The target is a single-stranded DNA-binding protein from Candidatus Pseudoruminococcus, a member of a family that coats and protects unwound DNA. The site spans several strands and adjoining loops, where aromatic side chains lie among charged ones. All structures and effects on binding discussed here are inferred by computation, not observed in experiments.

Target sequence: MLNKVMLQGRLTDYPELKHTKSNKAVVDFFLAVEENRAVNGERNSNFFRCEAWGSTAEFICKYFEKGQQIIVDGRLSSNTYTDKDNVKRTNIFIVVEGVNFCGAKSSEAQQKEFENSFDTDMDVIS

Starting minibinder, 66 residues: GEGEEVPLLSYSEFDKMSDEELAEYLLRYRRQAGGSYSEEDWNRMSYIAQNYPEAFYIFIELLEAQ

Predicted structure:
Amino acid sequence: MLNKVMLQGRLTDYPELKHTKSNKAVVDFFLAVEENRAVNGERNSNFFRCEAWGSTAEFICKYFEKGQQIIVDGRLSSNTYTDKDNVKRTNIFIVVEGVNFCGAKSSEAQQKEFENSFDTDMDVIS
Amino acid sequence: GEGEEVPLLSYSEFDKMSDEELAEYLLRYRRQAGGSYSEEDWNRMSYIAQNYPEAFYIFIELLEAQ
Repeated sequence: MLNKVMLQGRLTDYPELKHTKSNKAVVDFFLAVEENRAVNGERNSNFFRCEAWGSTAEFICKYFEKGQQIIVDGRLSSNTYTDKDNVKRTNIFIVVEGVNFCGAKSSEAQQKEFENSFDTDMDVIS
Repeated sequence: GEGEEVPLLSYSEFDKMSDEELAEYLLRYRRQAGGSYSEEDWNRMSYIAQNYPEAFYIFIELLEAQ
């Protein structure tokens, strides 16, 4: 079953690593994603909740900070909760499966170098 | 009393607030939480980010100013 999302944006706040009772790492954060062509020439941003687990969470917290650009890929997930007014609500969020570095807007040469070196130099596995 | 504690506002109260007021609420709540958001807090923030994006944008700008 196909469920894939890929976004480039920036972290809105410092990522704070947490651990569950079973000692599994988790991080939640918002990703600010700007519209490439803003309506009426004004910039618009969308804010997406992201969640990462395990070594992915540890990597994000170690190498990324507030305001930094990040490329995430993953899947959409949802949960249902009841708010304090006893209204059922659905939260849709991204479960991060992959993370990549990016600078500001990259040139094609910079992106090509990233693809070639990042695959060989990035060690997200022990 | 309770002047230091930021209340958990119901979702219906957000429509009564300006974008600036809601952004300042988010900032005050973040200070109180000290980086320790509960799942309820994350759900509330997600709702605000989706339904009040201008307020959320102002909140982010206020965070950058700190």

At the start, binder helices 3 and 4 cover target F30 and F47. Helix 1 places Y11 against target Y81, and helix 2 offers R30 to target D13. Each variant is made from the best design so far and compared with it.

The first variant combines S46E and L63N, and the modelled interface deteriorates sharply. In helix 3, S46 only grazes target F30, R49 and N91, whereas glutamate presses against F30 and N91. In helix 4, N63 keeps a backbone hydrogen bond to target K66 and adds a hydrogen bond to target D13. Elsewhere, binder N43 gains a bond to target N91, while binder L8 loses one to target K84. Burying a charge beside an aromatic ring may cost more than the new bonds repay.

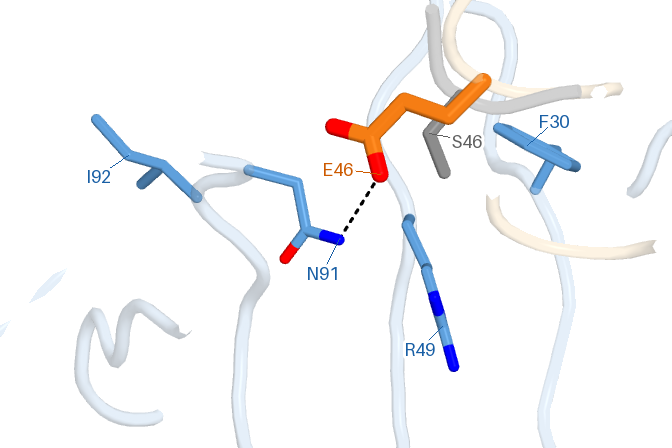
S46E near target F30, R49 and N91, with the old side chain gray, the new one orange and target residues blue. Each close-up shows one of several predicted models, with close polar atoms joined by dashes; the discussion ignores those that don't recur across predictions.

The pair E39Q and L63I is predicted to be helpful. Position 39, in helix 3, gives up its salt bridge to target R49. Isoleucine at 63 retains the backbone bond and also rests against target D13 and K66, suggesting that its branching suits these loops. Binder Y57 now reaches target S45, and binder E61 pairs with target R43. Both substitutions are carried forward.

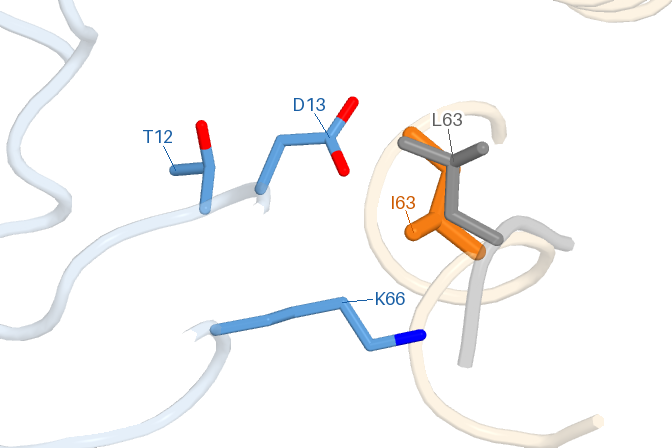
L63I beside target T12, D13 and K66.

With S46V and E61R, the modelled interface deteriorates greatly. In the best design so far, S46 hydrogen-bonds to target R49. Valine contacts target F30, R49 and N91 but has no hydroxyl for that bond. In helix 4, R61 loses the salt bridge to target R43, and Y57 parts from target R43 and S45. Either lost polar link could matter, and a contact gained between binder A49 and target F30 does not compensate.

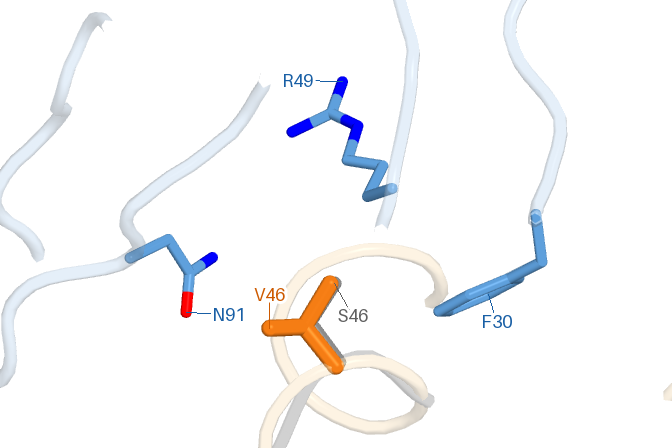
S46V among target F30, R49 and N91.

Y57S and I60V, both in helix 4, improve the modelled interface. Serine lets go of target R43 and S45 but still touches target F47, and valine keeps isoleucine's contacts with target T12 and F47. Binder E61 loses its salt bridge, while binder A49 meets target F30. Smaller side chains may let the helices settle better over the two phenylalanines. Both substitutions are kept.

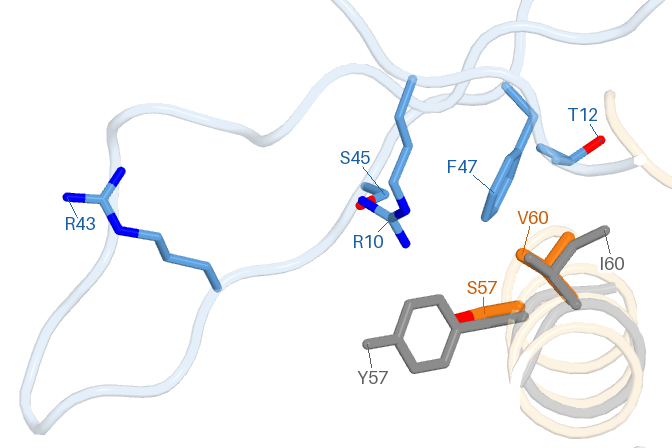
I60V and Y57S with target T12, R43, S45 and F47.

Together, S10N and I63E are predicted to be very harmful. Binder loop position 10 trades contact with target K84 for a hydrogen bond to target D85. Glutamate at 63 forms a salt bridge to target K66, but sacrifices isoleucine's packing and brings negative charge close to target D13. Repulsion from one neighbor may offset attraction to the other.

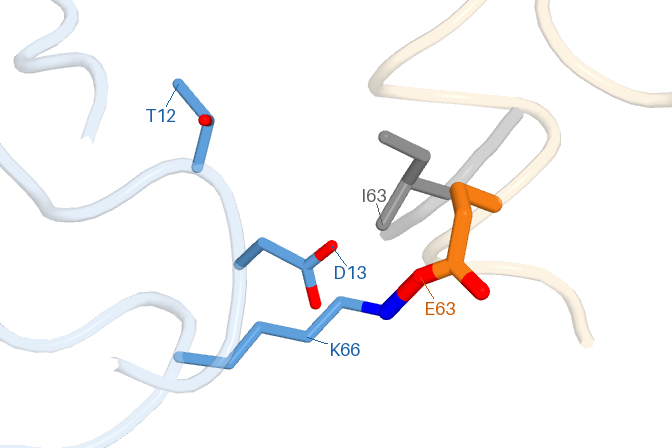
I63E beside target T12, D13 and K66.

The substitutions Y11D and I63V make the modelled interface deteriorate. Binder Y11 hydrogen-bonds to target Y81 and lies against target Y81, D83 and R89. Aspartate replaces all this with a salt bridge to R89, probably a poor trade for a broad ring. The binder's shorter V63 also stops packing against target K66, though its backbone bond survives.

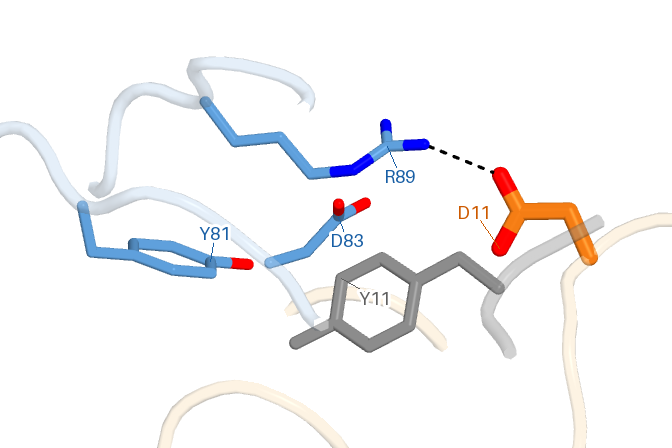
Y11D with target Y81, D83 and R89.

V60L and I63L are predicted to be strongly harmful. L60 touches target T12 and F47 as valine does, but L63 loses target D13 and the backbone bond to target K66. Binder S57 leaves target F47, and binder E64 loses a salt bridge it has by now formed with target R10. Leucine branches farther from the backbone than valine or isoleucine, and that difference may unseat helix 4.

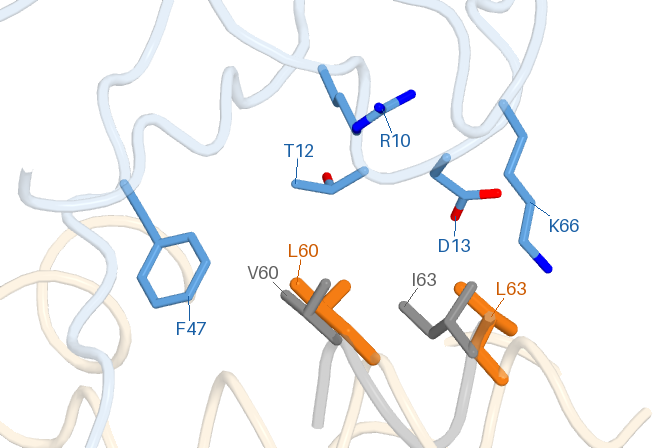
I63L and V60L with target R10, T12, D13, F47 and K66.

A variant carrying Y11W and E64S is predicted to be harmful. Tryptophan covers the same target residues as tyrosine and gains a backbone bond to target D85, but loses the hydrogen bond to target Y81. S64 drops the salt bridge to target R10. Since both losses come together, neither can take the blame alone.

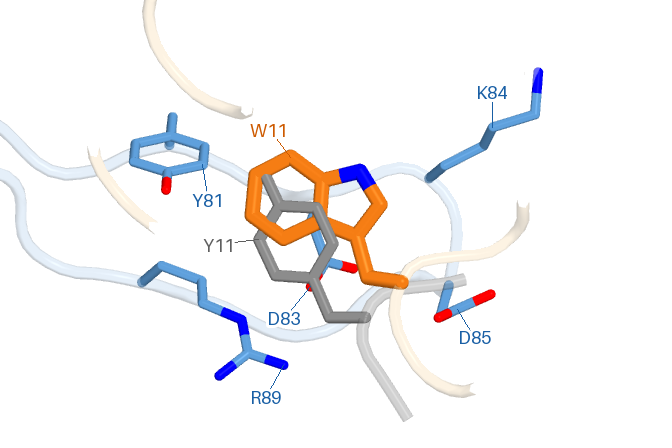
Y11W near target Y81, D83, D85 and R89.

When S36D joins W42I, the modelled interface deteriorates. Binder loop position 36 merely brushes target K18 in either form. In helix 3, W42 spreads across target D28, F29, F30 and R49, whereas isoleucine reaches only D28 and R49. Binder S46 also exchanges its bond to target R49 for contact with target F30. Losing the large indole surface is the likelier cause.

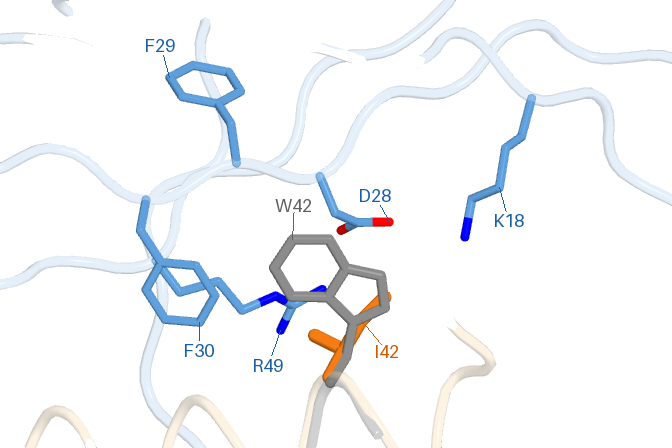
W42I with target D28, F29, F30 and R49.

Y37L with L62M is predicted to be harmful. Binder loop position 37 keeps its backbone hydrogen bond to target K18, and position 62, in helix 4, has no lasting contact before or after. The contacts do not explain this result.

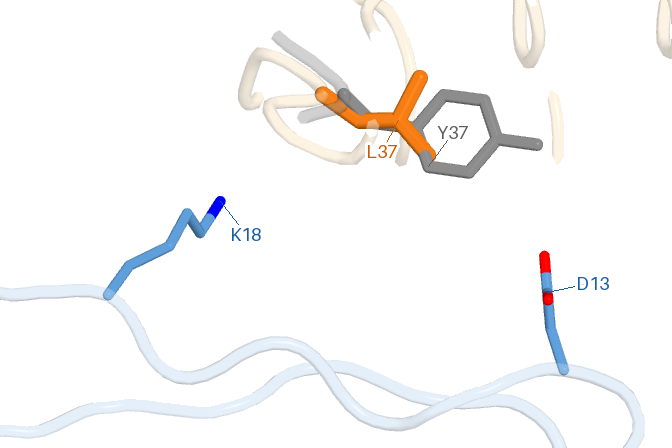
Y37L near target D13 and K18.

W42Y and N43Y make the modelled interface deteriorate severely. The variant cannot be placed on the target reliably, so its contacts are unknown. It replaces both the broad tryptophan and an asparagine that touches target Y81 and hydrogen-bonds to target N91. A smaller ring at 42 and extra bulk at 43 may spoil the fit of helix 3.

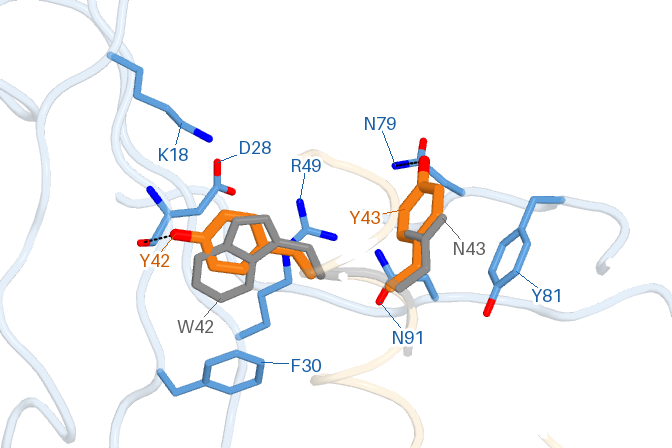
W42Y and N43Y with target D28, F30, R49, Y81 and N91.

Pairing Y11D with S36R is predicted to be harmful. Aspartate again exchanges tyrosine's packing and hydrogen bond for a salt bridge to target R89, while R36 loses serine's faint contact with target K18. The same outcome with different partners strengthens the inference that the tyrosine matters.

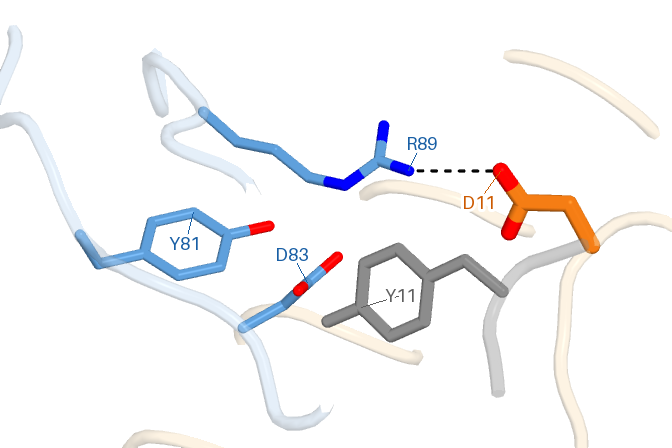
Y11D beside target Y81, D83 and R89.

The substitutions I63V and E64R are predicted to be very harmful. No dependable binding arrangement emerges. In the best design so far, I63 rests on target D13 and K66, and E64 pairs with target R10. Shortening the first and reversing the charge of the second could together loosen this end of helix 4.

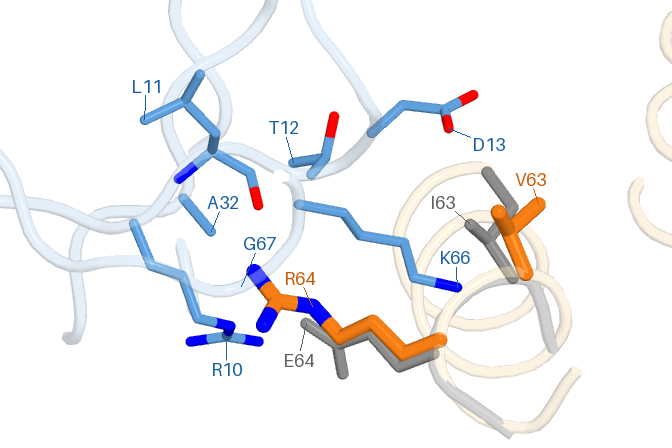
I63V and E64R laid onto the earlier design's pose, near target R10, D13 and K66.

With R30M and G35D, the modelled interface deteriorates markedly. Methionine cannot maintain binder R30's salt bridge to target D13. In the binder loop, G35 scarcely meets target E16, but aspartate puts a like charge beside it while gaining a backbone bond to target K18. Binder I63 also loses its packing against target K66. Both substitutions plausibly worsen the match to the target's acidic residues.

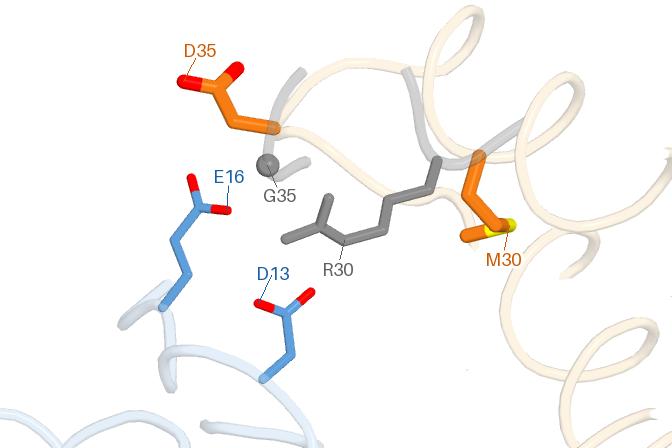
G35D and R30M with target D13 and E16.

L27M and E54K together are predicted to be helpful. Neither position, in helices 2 and 4 respectively, holds a steady target contact before or after, and binder Y37 loses its backbone bond to target K18. The contacts offer no explanation, although longer-range electrostatics or packing within the binder might contribute. Both substitutions are carried forward.

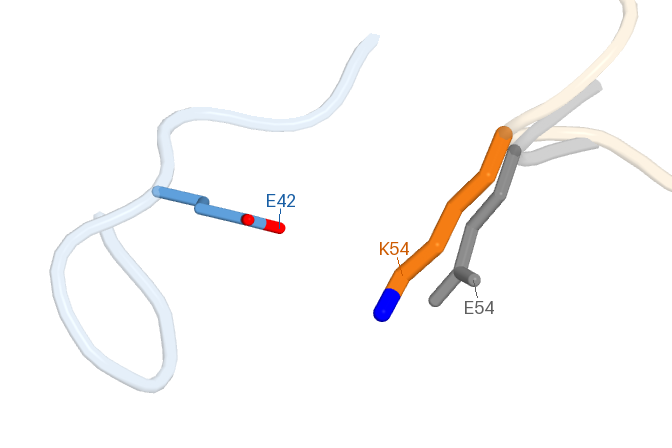
E54K shown with target E42.

Under Y47W and F56L, the modelled interface deteriorates. Either ring at binder position 47, in helix 3, lies against target R89. In helix 4, F56 spans target F30 and F47, but leucine reaches only F47. Losing that bridge between the target's aromatic rings is a reasonable explanation.

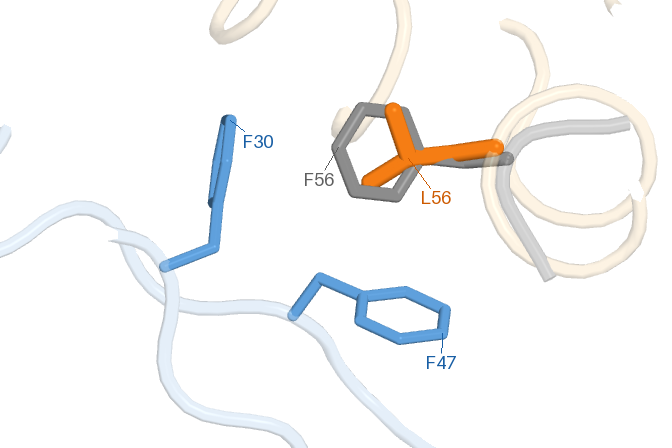
F56L with target F30 and F47.

S10A with E64K is predicted to be harmless, leaving the design about level, and is not adopted. Alanine, like serine here, only skims target K84 and D85. Lysine abandons the salt bridge to target R10 and just brushes target K66. That bridge therefore seems dispensable, a caution against blaming its loss for earlier results at binder position 64.

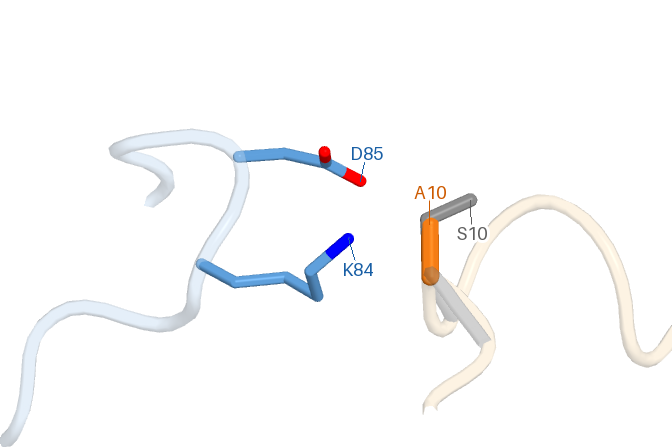
S10A beside target K84 and D85.

With S46Q and I63R, the modelled interface deteriorates drastically. The variant's position on the target is too uncertain for new contacts to be read. Before the change, binder S46 hydrogen-bonds to target R49, while binder I63 leans on target D13 and makes a backbone bond to target K66. Glutamine may be too large for position 46, as glutamate and valine may also be, and arginine at 63 would bring a long, positive side chain near target K66.

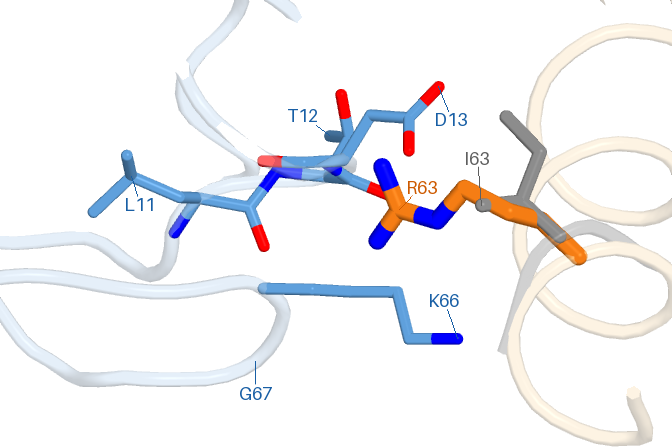
I63R laid onto the earlier design's pose, near target T12, D13 and K66.

Combining S10E and E64Q is predicted to be harmful. Glutamate at 10 turns a light contact into a close approach of like charges with target D85. Q64 swaps the salt bridge for a hydrogen bond to the backbone of target T12, and binder Y37 regains its bond to target K18. Since the S10A and E64K variant tolerates losing the same bridge, repulsion at position 10 is the more plausible cause.

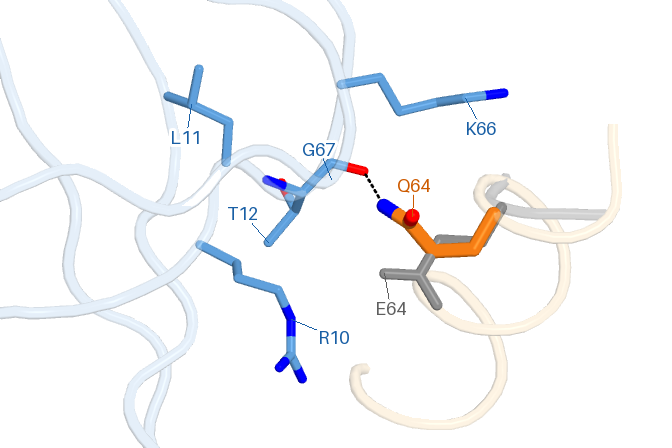
E64Q with target R10, T12 and K66.

The best design overall carries L27M, E39Q, E54K, Y57S, I60V and L63I. It is predicted to be far better than the start, and its interface is modelled with confidence.

Final sequence: GEGEEVPLLSYSEFDKMSDEELAEYLMRYRRQAGGSYSQEDWNRMSYIAQNYPKAFSIFVELIEAQ

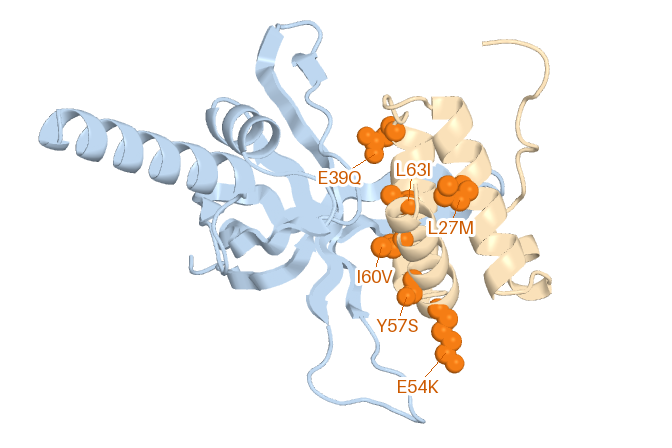
The whole final complex, with the target pale blue, the binder pale orange and side chains that differ from the start as orange spheres.

Against this target, the predictions favor broad rings laid over the exposed strands. Binder W42 covers target F29 and F30, binder F56 spans target F30 and F47, and binder Y11 supplies both a ring and a hydrogen bond to target Y81. Compact side chains appear to fit best around them: serine at binder position 46, bonded to target R49, and the pairing of serine at 57 with valine at 60 over target F47. At the rim, the predictions favor isoleucine at binder position 63 beside target D13 and K66, along with binder R30 facing target D13 and binder N43 bonded to target N91.

Because the substitutions come in pairs, each preference remains an inference. Taken together, the predictions argue against shrinking the aromatic anchors, enlarging binder position 46, or placing acidic side chains next to target D13, E16 or D85. They favor keeping well-fitted packing over trading it for a new salt bridge.